# Design review: a nanobody against a YdhG-like domain-containing protein

The nanobody covered a patch of β-strands and adjoining loops on its target, a YdhG-like domain-containing protein. Aromatic side chains and a methionine lay there alongside polar and positively charged groups. All structures and effects described here are predictions from a structural model, plausible but not verified by measurement.

Target sequence: MEKEKGLETIDAYIAAFPANVQEKLEKLRAIIRQAEPDVKEKISYQMPTFTLYGKNLVHFAAFKKHIGFYPGASGIANFEEELSAFETSKGTVRFPLEEPIPLDLIGRIVRFRAEENRRKYG

Starting nanobody: QVQLVESGGGSVQAGGSLRLSCAASGSTLSDYVVGWFRQAPGKEREGVAALFWERGSTYYANSVKGRFTVSLDNAKNTVYLQMNSLKPEDTALYYCAAGLIDGGNELDPGKYDYWGQGTQVTVSA

This is the structural model for those sequences.
């Protein structure tokens, strides 16, 4: 299945991947929405993007062998110990597709970021 | 640390093309967005286009969509801005900048931590 150019929704983005990847992406999408029900969805940088109070909150994207999660520098720094099992950089963590996605940890990171957006923009 | 050096600026007639280069060094840039910004005399710096390094994915200001293309050469650690169908209003000092992909607006200069020194583009009528 060819990946669609100019994808405008997270539904369309996810549909472009194999079924096993789609399942992981939908679980990630669901935990983000569960952690902060007021998020709005969009596509930015051709990636699933979630906003709160009109500002970007987190992004994610699928790669050949991992999912990239982008909670921002504060989301990485404040969870450094819990993220130590994963490859990280200043604003990025990578979750191997061959491993379970740490949904509970992701949920806590999203709640932390949501409180930051609420304080700054809410 | 990220260091950015722009090149490729110059003078061109309206309707012409230029290709700007932004050579990056110092750090692995895979979690960075590289943005192109411009500042015309007497105006505020404005975002033009951006590219997320790890995916090569892009974002454009409405004023340049269809005319400008940003691209990545990973082997050379370089981001390009191809500018076609240039107009006099594109005249400006052009900067590349790098910032982490995180919350906030895609073309907000305040989200970018590292900046080049700029390259002049002049488009005559």
């Amino acid at each position: 299945m060819e990946k669609e150019k100019g994808l405008e929704t997270i539904d369309a983005y996810i549909a472009a991947f194999p079924a096993n990847v789609q399942e992981k992406l939908e679980k990630l999408r669901a935990i983000i929405r569960q952690a902060e029900p007021d998020v709005k969805e969009k596509i930015s940088y051709q990636m699933p993007t979630f906003t709160l109070y009109g500002k970007n909150l987190v992004h994610f994207a699928a790669f050949k062998k991992h999912i990239g999660f982008y909670p921002g520098a504060s989301g990485i720094a404040n969870f450094e110990e819990e993220l130590s099992a994963f490859e990280t950089s200043k604003g990025t963590v990578r979750f191997p597709l061959e491993e379970p996605i740490p949904l509970d940890l992701i949920g806590r990171i999203v709640r932390f970021r949501a409180e930051e957006n609420r304080r700054k923009y809410g | 640390q990220v260091q950015l050096v722009e090149s490729g600026g110059g003078s061109v007639q309206a309707g012409g093309s230029l290709r700007l280069s932004c050579a990056a060094s110092g750090s692995t840039l895979s979690d960075y967005v590289v943005g192109w910004f411009r500042q015309a005399p007497g105006k505020e710096r404005e975002g033009v286009a951006a590219l997320f390094w790890e995916r090569g994915s892009t974002y454009y200001a409405n004023s340049v969509k269809g005319r400008f293309t940003v691209s990545l050469d990973n082997a050379k650690n370089t981001v390009y801005l191809q500018m076609n169908s240039l107009k006099p209003e594109d005249t400006a000092l052009y900067y590349c900048a790098a910032g982490l992909i995180d919350g906030g607006n895609e073309l907000d200069p305040g989200k970018y931590d590292y900046w080049g020194q700029g390259t002049q583009v002049t488009v005559s009528a």

Numbering runs sequentially along each chain and follows no antibody scheme. The binder's CDR2 and CDR3 loops met over target Y45, M47 and Y70, while CDR1 reached target S89, K90 and T92. Each trial was compared with the baseline, the best design up to that point.

## Trial 1: S30I

Binder S30, in CDR1, had no steady contact with the target. For binding, S30I was predicted to be neutral. The isoleucine only grazed target S89 and R94, probably burying too little surface to matter. The replacement was not kept.

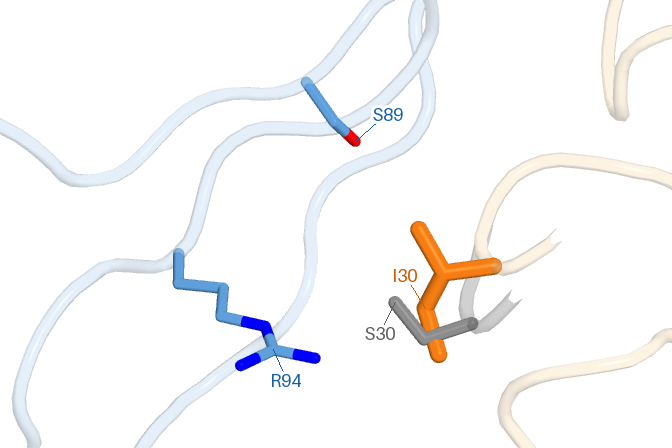
S30I is shown near target S89 and R94, with the old side chain gray, the new one orange and target residues blue. Here and below, any dashes link polar atoms that lie close in one sampled model; the discussion ignores those that don't recur across predictions.

## Trial 2: I101Y

Binder I101, in CDR3, rested against target Y45, M47, H59 and Y70. With I101Y, predicted binding worsened sharply. The variant could not be placed reliably on the target, perhaps because a long, hydroxyl-tipped ring did not fit the space that held the compact isoleucine. I101 stayed.

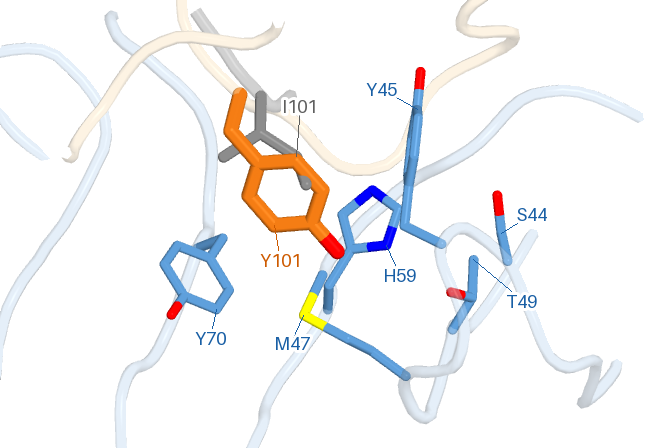
I101Y is laid onto the earlier design's pose among target Y45, M47, H59 and Y70.

## Trial 3: F52L

The ring of binder F52, in CDR2, lay against target Y45, M47 and Y70. F52L was expected to lower affinity greatly and was dropped. No dependable bound arrangement emerged. Leucine is hydrophobic too, but probably could not cover this cluster as a flat ring did.

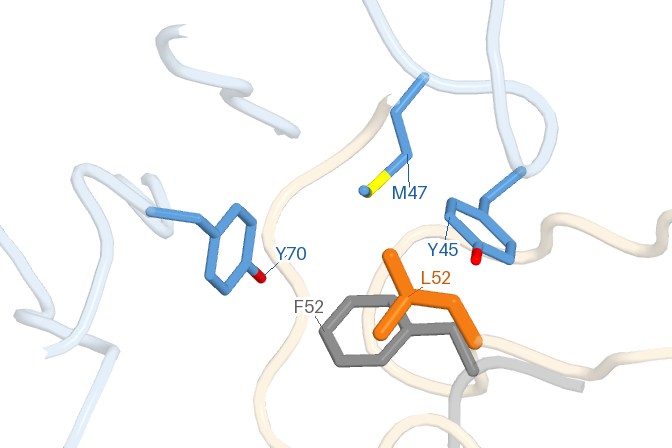
F52L is overlaid on the earlier design's pose beside target Y45, M47 and Y70.

## Trial 4: A50P

Binder A50, in CDR2, just brushed target Y45. The computed verdict on A50P was a large loss in affinity, so alanine remained. The variant's position on the target was uncertain. Proline restricts the backbone and removes an amide hydrogen, which may have distorted the segment leading to binder F52.

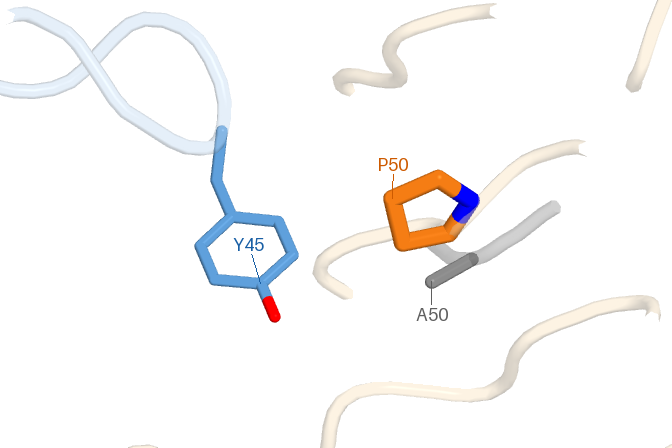
A50P is shown next to target Y45.

## Trial 5: E54H

Binder E54, in CDR2, leaned on target F63 and formed a salt bridge with R94. The E54H binder was predicted to bind far less avidly than the baseline and was set aside. Its contacts could not be assigned with confidence. Histidine cannot supply a negative charge, so losing the pairing with target R94 was a likely cause.

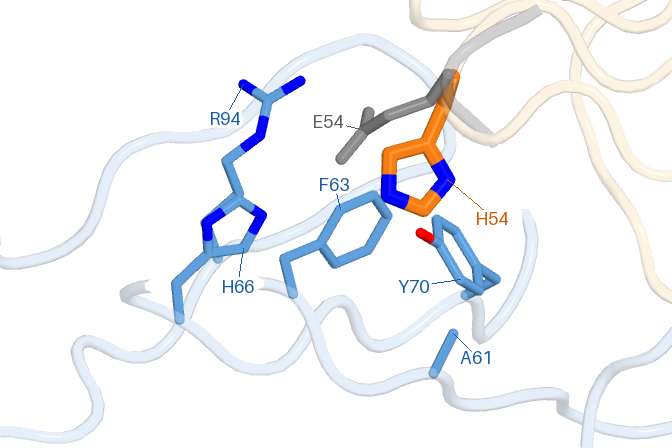
E54H is laid onto the earlier design's pose near target F63, Y70 and R94.

## Trial 6: F52I

This replacement put isoleucine where binder F52 met target Y45, M47 and Y70. The variant's modelled grip was much looser than before, and the baseline stood. No trustworthy complex was obtained. Together with leucine, this suggested that a smaller aliphatic side chain could not substitute for the ring.

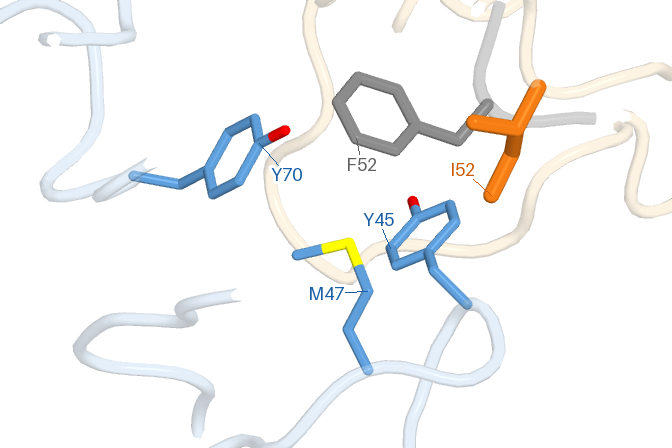
F52I is shown with target Y45, M47 and Y70.

## Trial 7: F52Y

F52Y added a hydroxyl to the binder ring that contacted target Y45, M47 and Y70. For binding, it was predicted to be strongly detrimental. Again the binding mode was unresolved. The hydroxyl may have been crowded or buried without a partner, and all the replacements here pointed to a site matched to phenylalanine's size and nonpolar ring. F52 was retained.

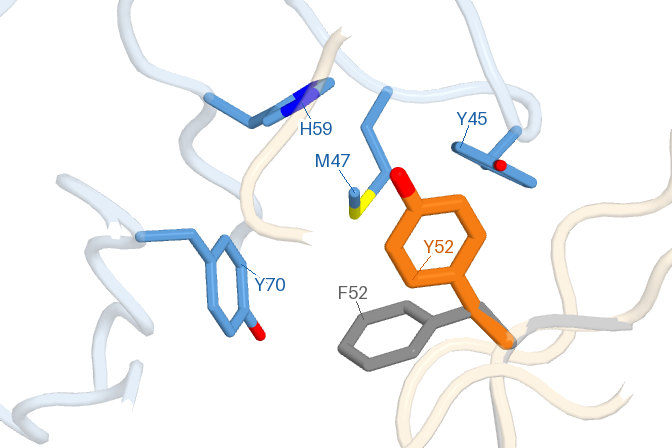
F52Y is overlaid on the earlier design's pose among target Y45, M47, H59 and Y70.

## Trial 8: D102A

Binder D102, in CDR3, sat against target G72. With D102A, computed binding deteriorated greatly, so aspartate stayed. The variant had no reliable placement. The modest original contact did not explain so large an effect, though aspartate may have helped shape the loop.

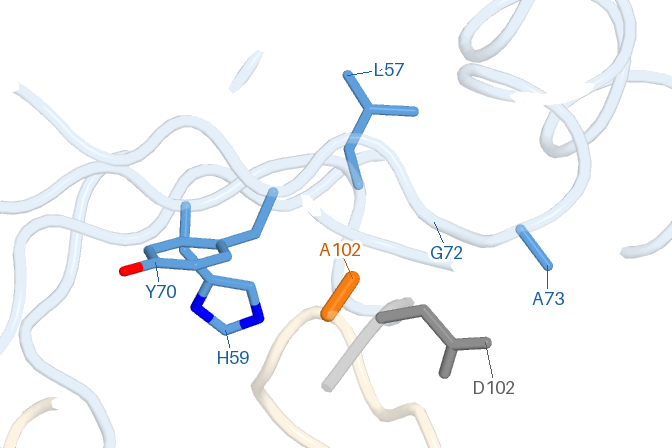
D102A is laid onto the earlier design's pose near target Y70, G72 and A73.

## Trial 9: N105S

Binder N105, in CDR3, made only glancing contact with target G54 and K55. N105S was expected to raise affinity greatly and became the baseline. Serine touched the same residues just as lightly, while binder D31 gained packing against target K90. The local contacts did not explain the gain; a smaller side chain may have let the binder settle more comfortably.

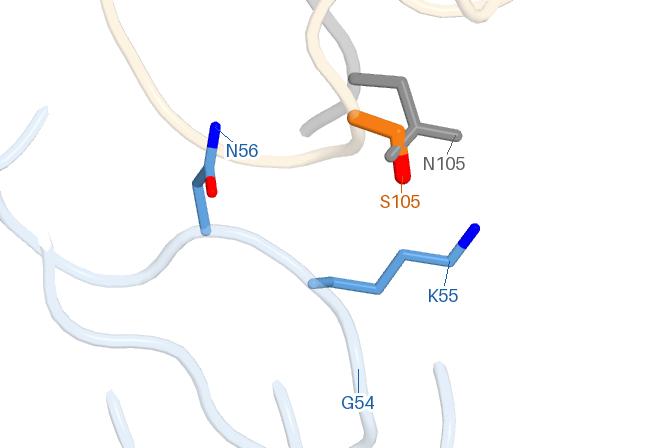
N105S is shown beside target G54, K55 and N56.

## Trial 10: E106D

In the N105S baseline, binder E106 of CDR3 formed a salt bridge with target K42, hydrogen-bonded to S44 and N56, and lay against S44 and Y45. The prediction for E106D was a loss in affinity, and glutamate was kept.

Aspartate preserved the salt bridge and hydrogen bonds, and new hydrogen bonds linked the binder's backbone to target Y45, H59 and N56. Binder A50 also settled against target Y45, but packing on target S44 disappeared, as did that of binder D31 on target K90. These mixed changes gave no clear explanation, although the shorter side chain may have reached its partners at some cost in strain.

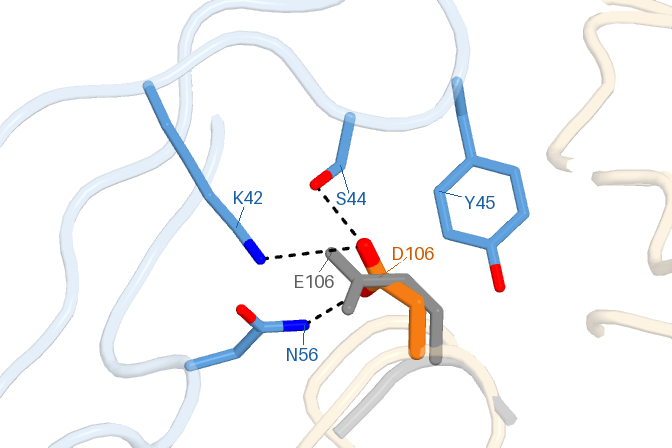
E106D is shown with target K42, S44, Y45 and N56.

## Trial 11: R55L

Binder R55, in CDR2, stretched across target M47, A61 and F63 and hydrogen-bonded to the backbone of A62. The R55L binder was predicted to bind more avidly than the baseline, so this replacement was carried forward with N105S.

Leucine kept only the contacts with target M47 and F63. Elsewhere, binder A50 closed onto target Y45, and binder D31 lost its packing against target K90. A nonpolar side chain probably suited this hydrophobic patch because it avoided the cost of partly burying a charge.

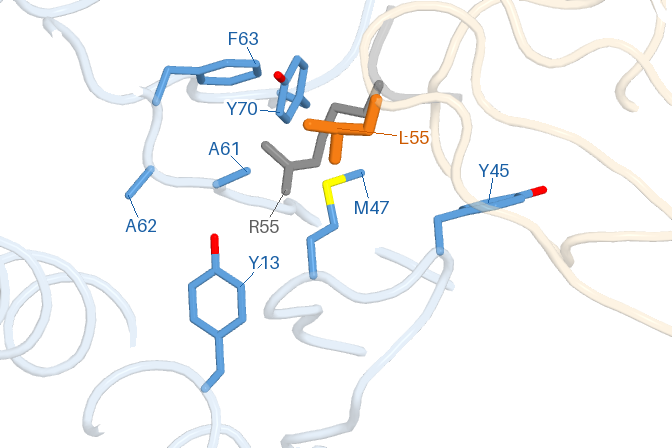
R55L is shown near target M47, A61, A62 and F63.

## Trial 12: Y59W

Binder Y59, in CDR2, rested on target Y45. The Y59W variant's predicted grip was far looser than that of the N105S/R55L baseline, which stood.

Tryptophan still met target Y45, but CDR3's bonding changed. Hydrogen bonds from binder G104 to the target N56 backbone and from binder S105 to target K55, both present in this baseline, were lost. Binder D102 and E106 gained bonds to target A73 and Y45, respectively. The larger ring may have shifted how the whole binder sat.

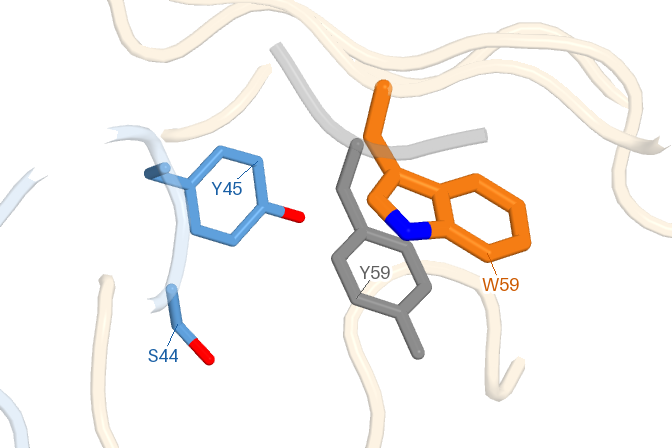
Y59W is shown beside target S44 and Y45.

## Trial 13: L55I

Binder L55 lay against target M47 and F63. For binding, L55I was computed to be detrimental, so leucine stayed. Isoleucine reached the same residues, but binder A50 lost its packing on target Y45 while binder D31 gained some on target S89. Branching nearer the backbone probably fitted less well, suggesting that shape mattered along with hydrophobicity.

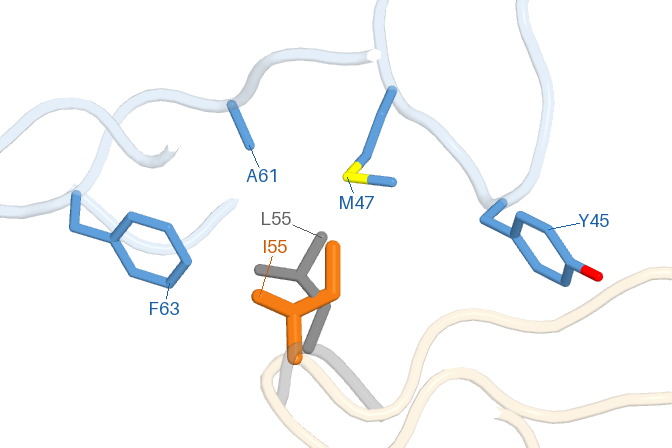
L55I is shown with target Y45, M47, A61 and F63.

## Trial 14: L100H

Binder L100, in CDR3, leaned against target K90. With L100H, predicted binding worsened, and the replacement was dropped.

Histidine kept that contact, and binder D113 gained a salt bridge to the same lysine. However, binder D31 lost its hydrogen bonds to target T92 and the backbone of K90 and G91, and binder K111 came near the like-charged target K120. These costs probably outweighed the new salt bridge.

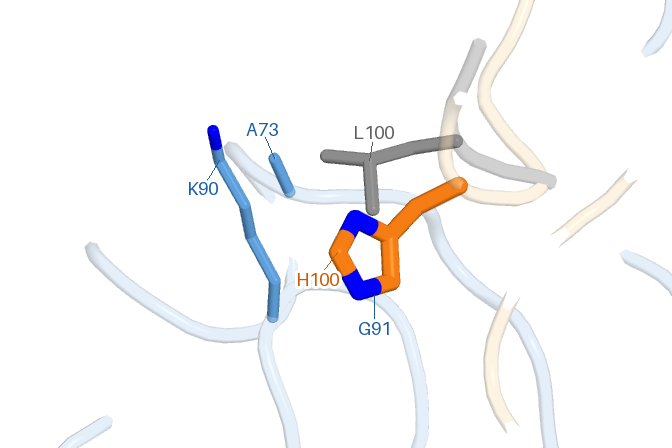
L100H is shown near target A73, K90 and G91.

## Trial 15: G103D

Binder G103, in CDR3, skimmed target N56 and R113. G103D was expected to lower affinity greatly and was not kept. Aspartate only brushed target R113 and formed no salt bridge. Binder S105 lost its hydrogen bond to target K55, although the backbone of binder E106 gained one to target Y45. Glycine may have allowed a loop shape that aspartate disfavored.

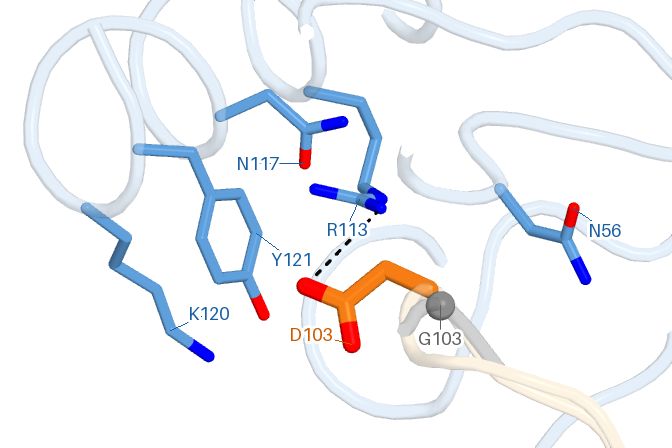
G103D is shown with target N56, R113, N117, K120 and Y121.

## The resulting design: N105S/R55L

The best design carried N105S/R55L. It was predicted to bind far better than the starting nanobody, and its interface was modelled with confidence.

Final nanobody: QVQLVESGGGSVQAGGSLRLSCAASGSTLSDYVVGWFRQAPGKEREGVAALFWELGSTYYANSVKGRFTVSLDNAKNTVYLQMNSLKPEDTALYYCAAGLIDGGSELDPGKYDYWGQGTQVTVSA

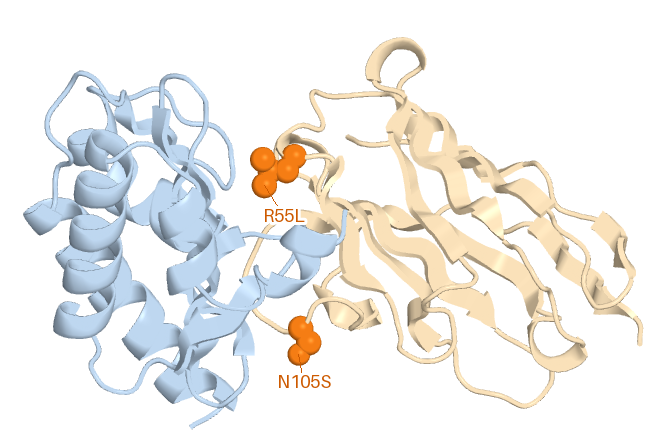
The whole final complex is shown with the target pale blue, the binder pale orange and the N105S/R55L side chains as orange spheres.

## What this target wanted from a binder

The predictions favored a closely fitted hydrophobic center: phenylalanine at binder position 52 and isoleucine at 101 over target Y45, M47 and Y70, tyrosine at 59 against target Y45, and leucine at 55 against target M47 and F63.

Around that center, they favored glutamates at binder positions 54 and 106, paired with target R94 and K42, respectively. In CDR3 they preferred aspartate at 102, glycine at 103 and serine at 105, which hydrogen-bonded to target K55 in the final complex. Binder D31 bonded to the target's S89–T92 loop, though it was never itself replaced.

The predictions argued against larger rings at binder positions 59 and 101, aliphatic or hydroxylated replacements at 52, proline at 50, isoleucine at 55, histidine at 54 or 100, and a shorter acid at 106. Extra hydrogen bonds or salt bridges were a poor guide on their own, since several variants gained them and still lost predicted affinity.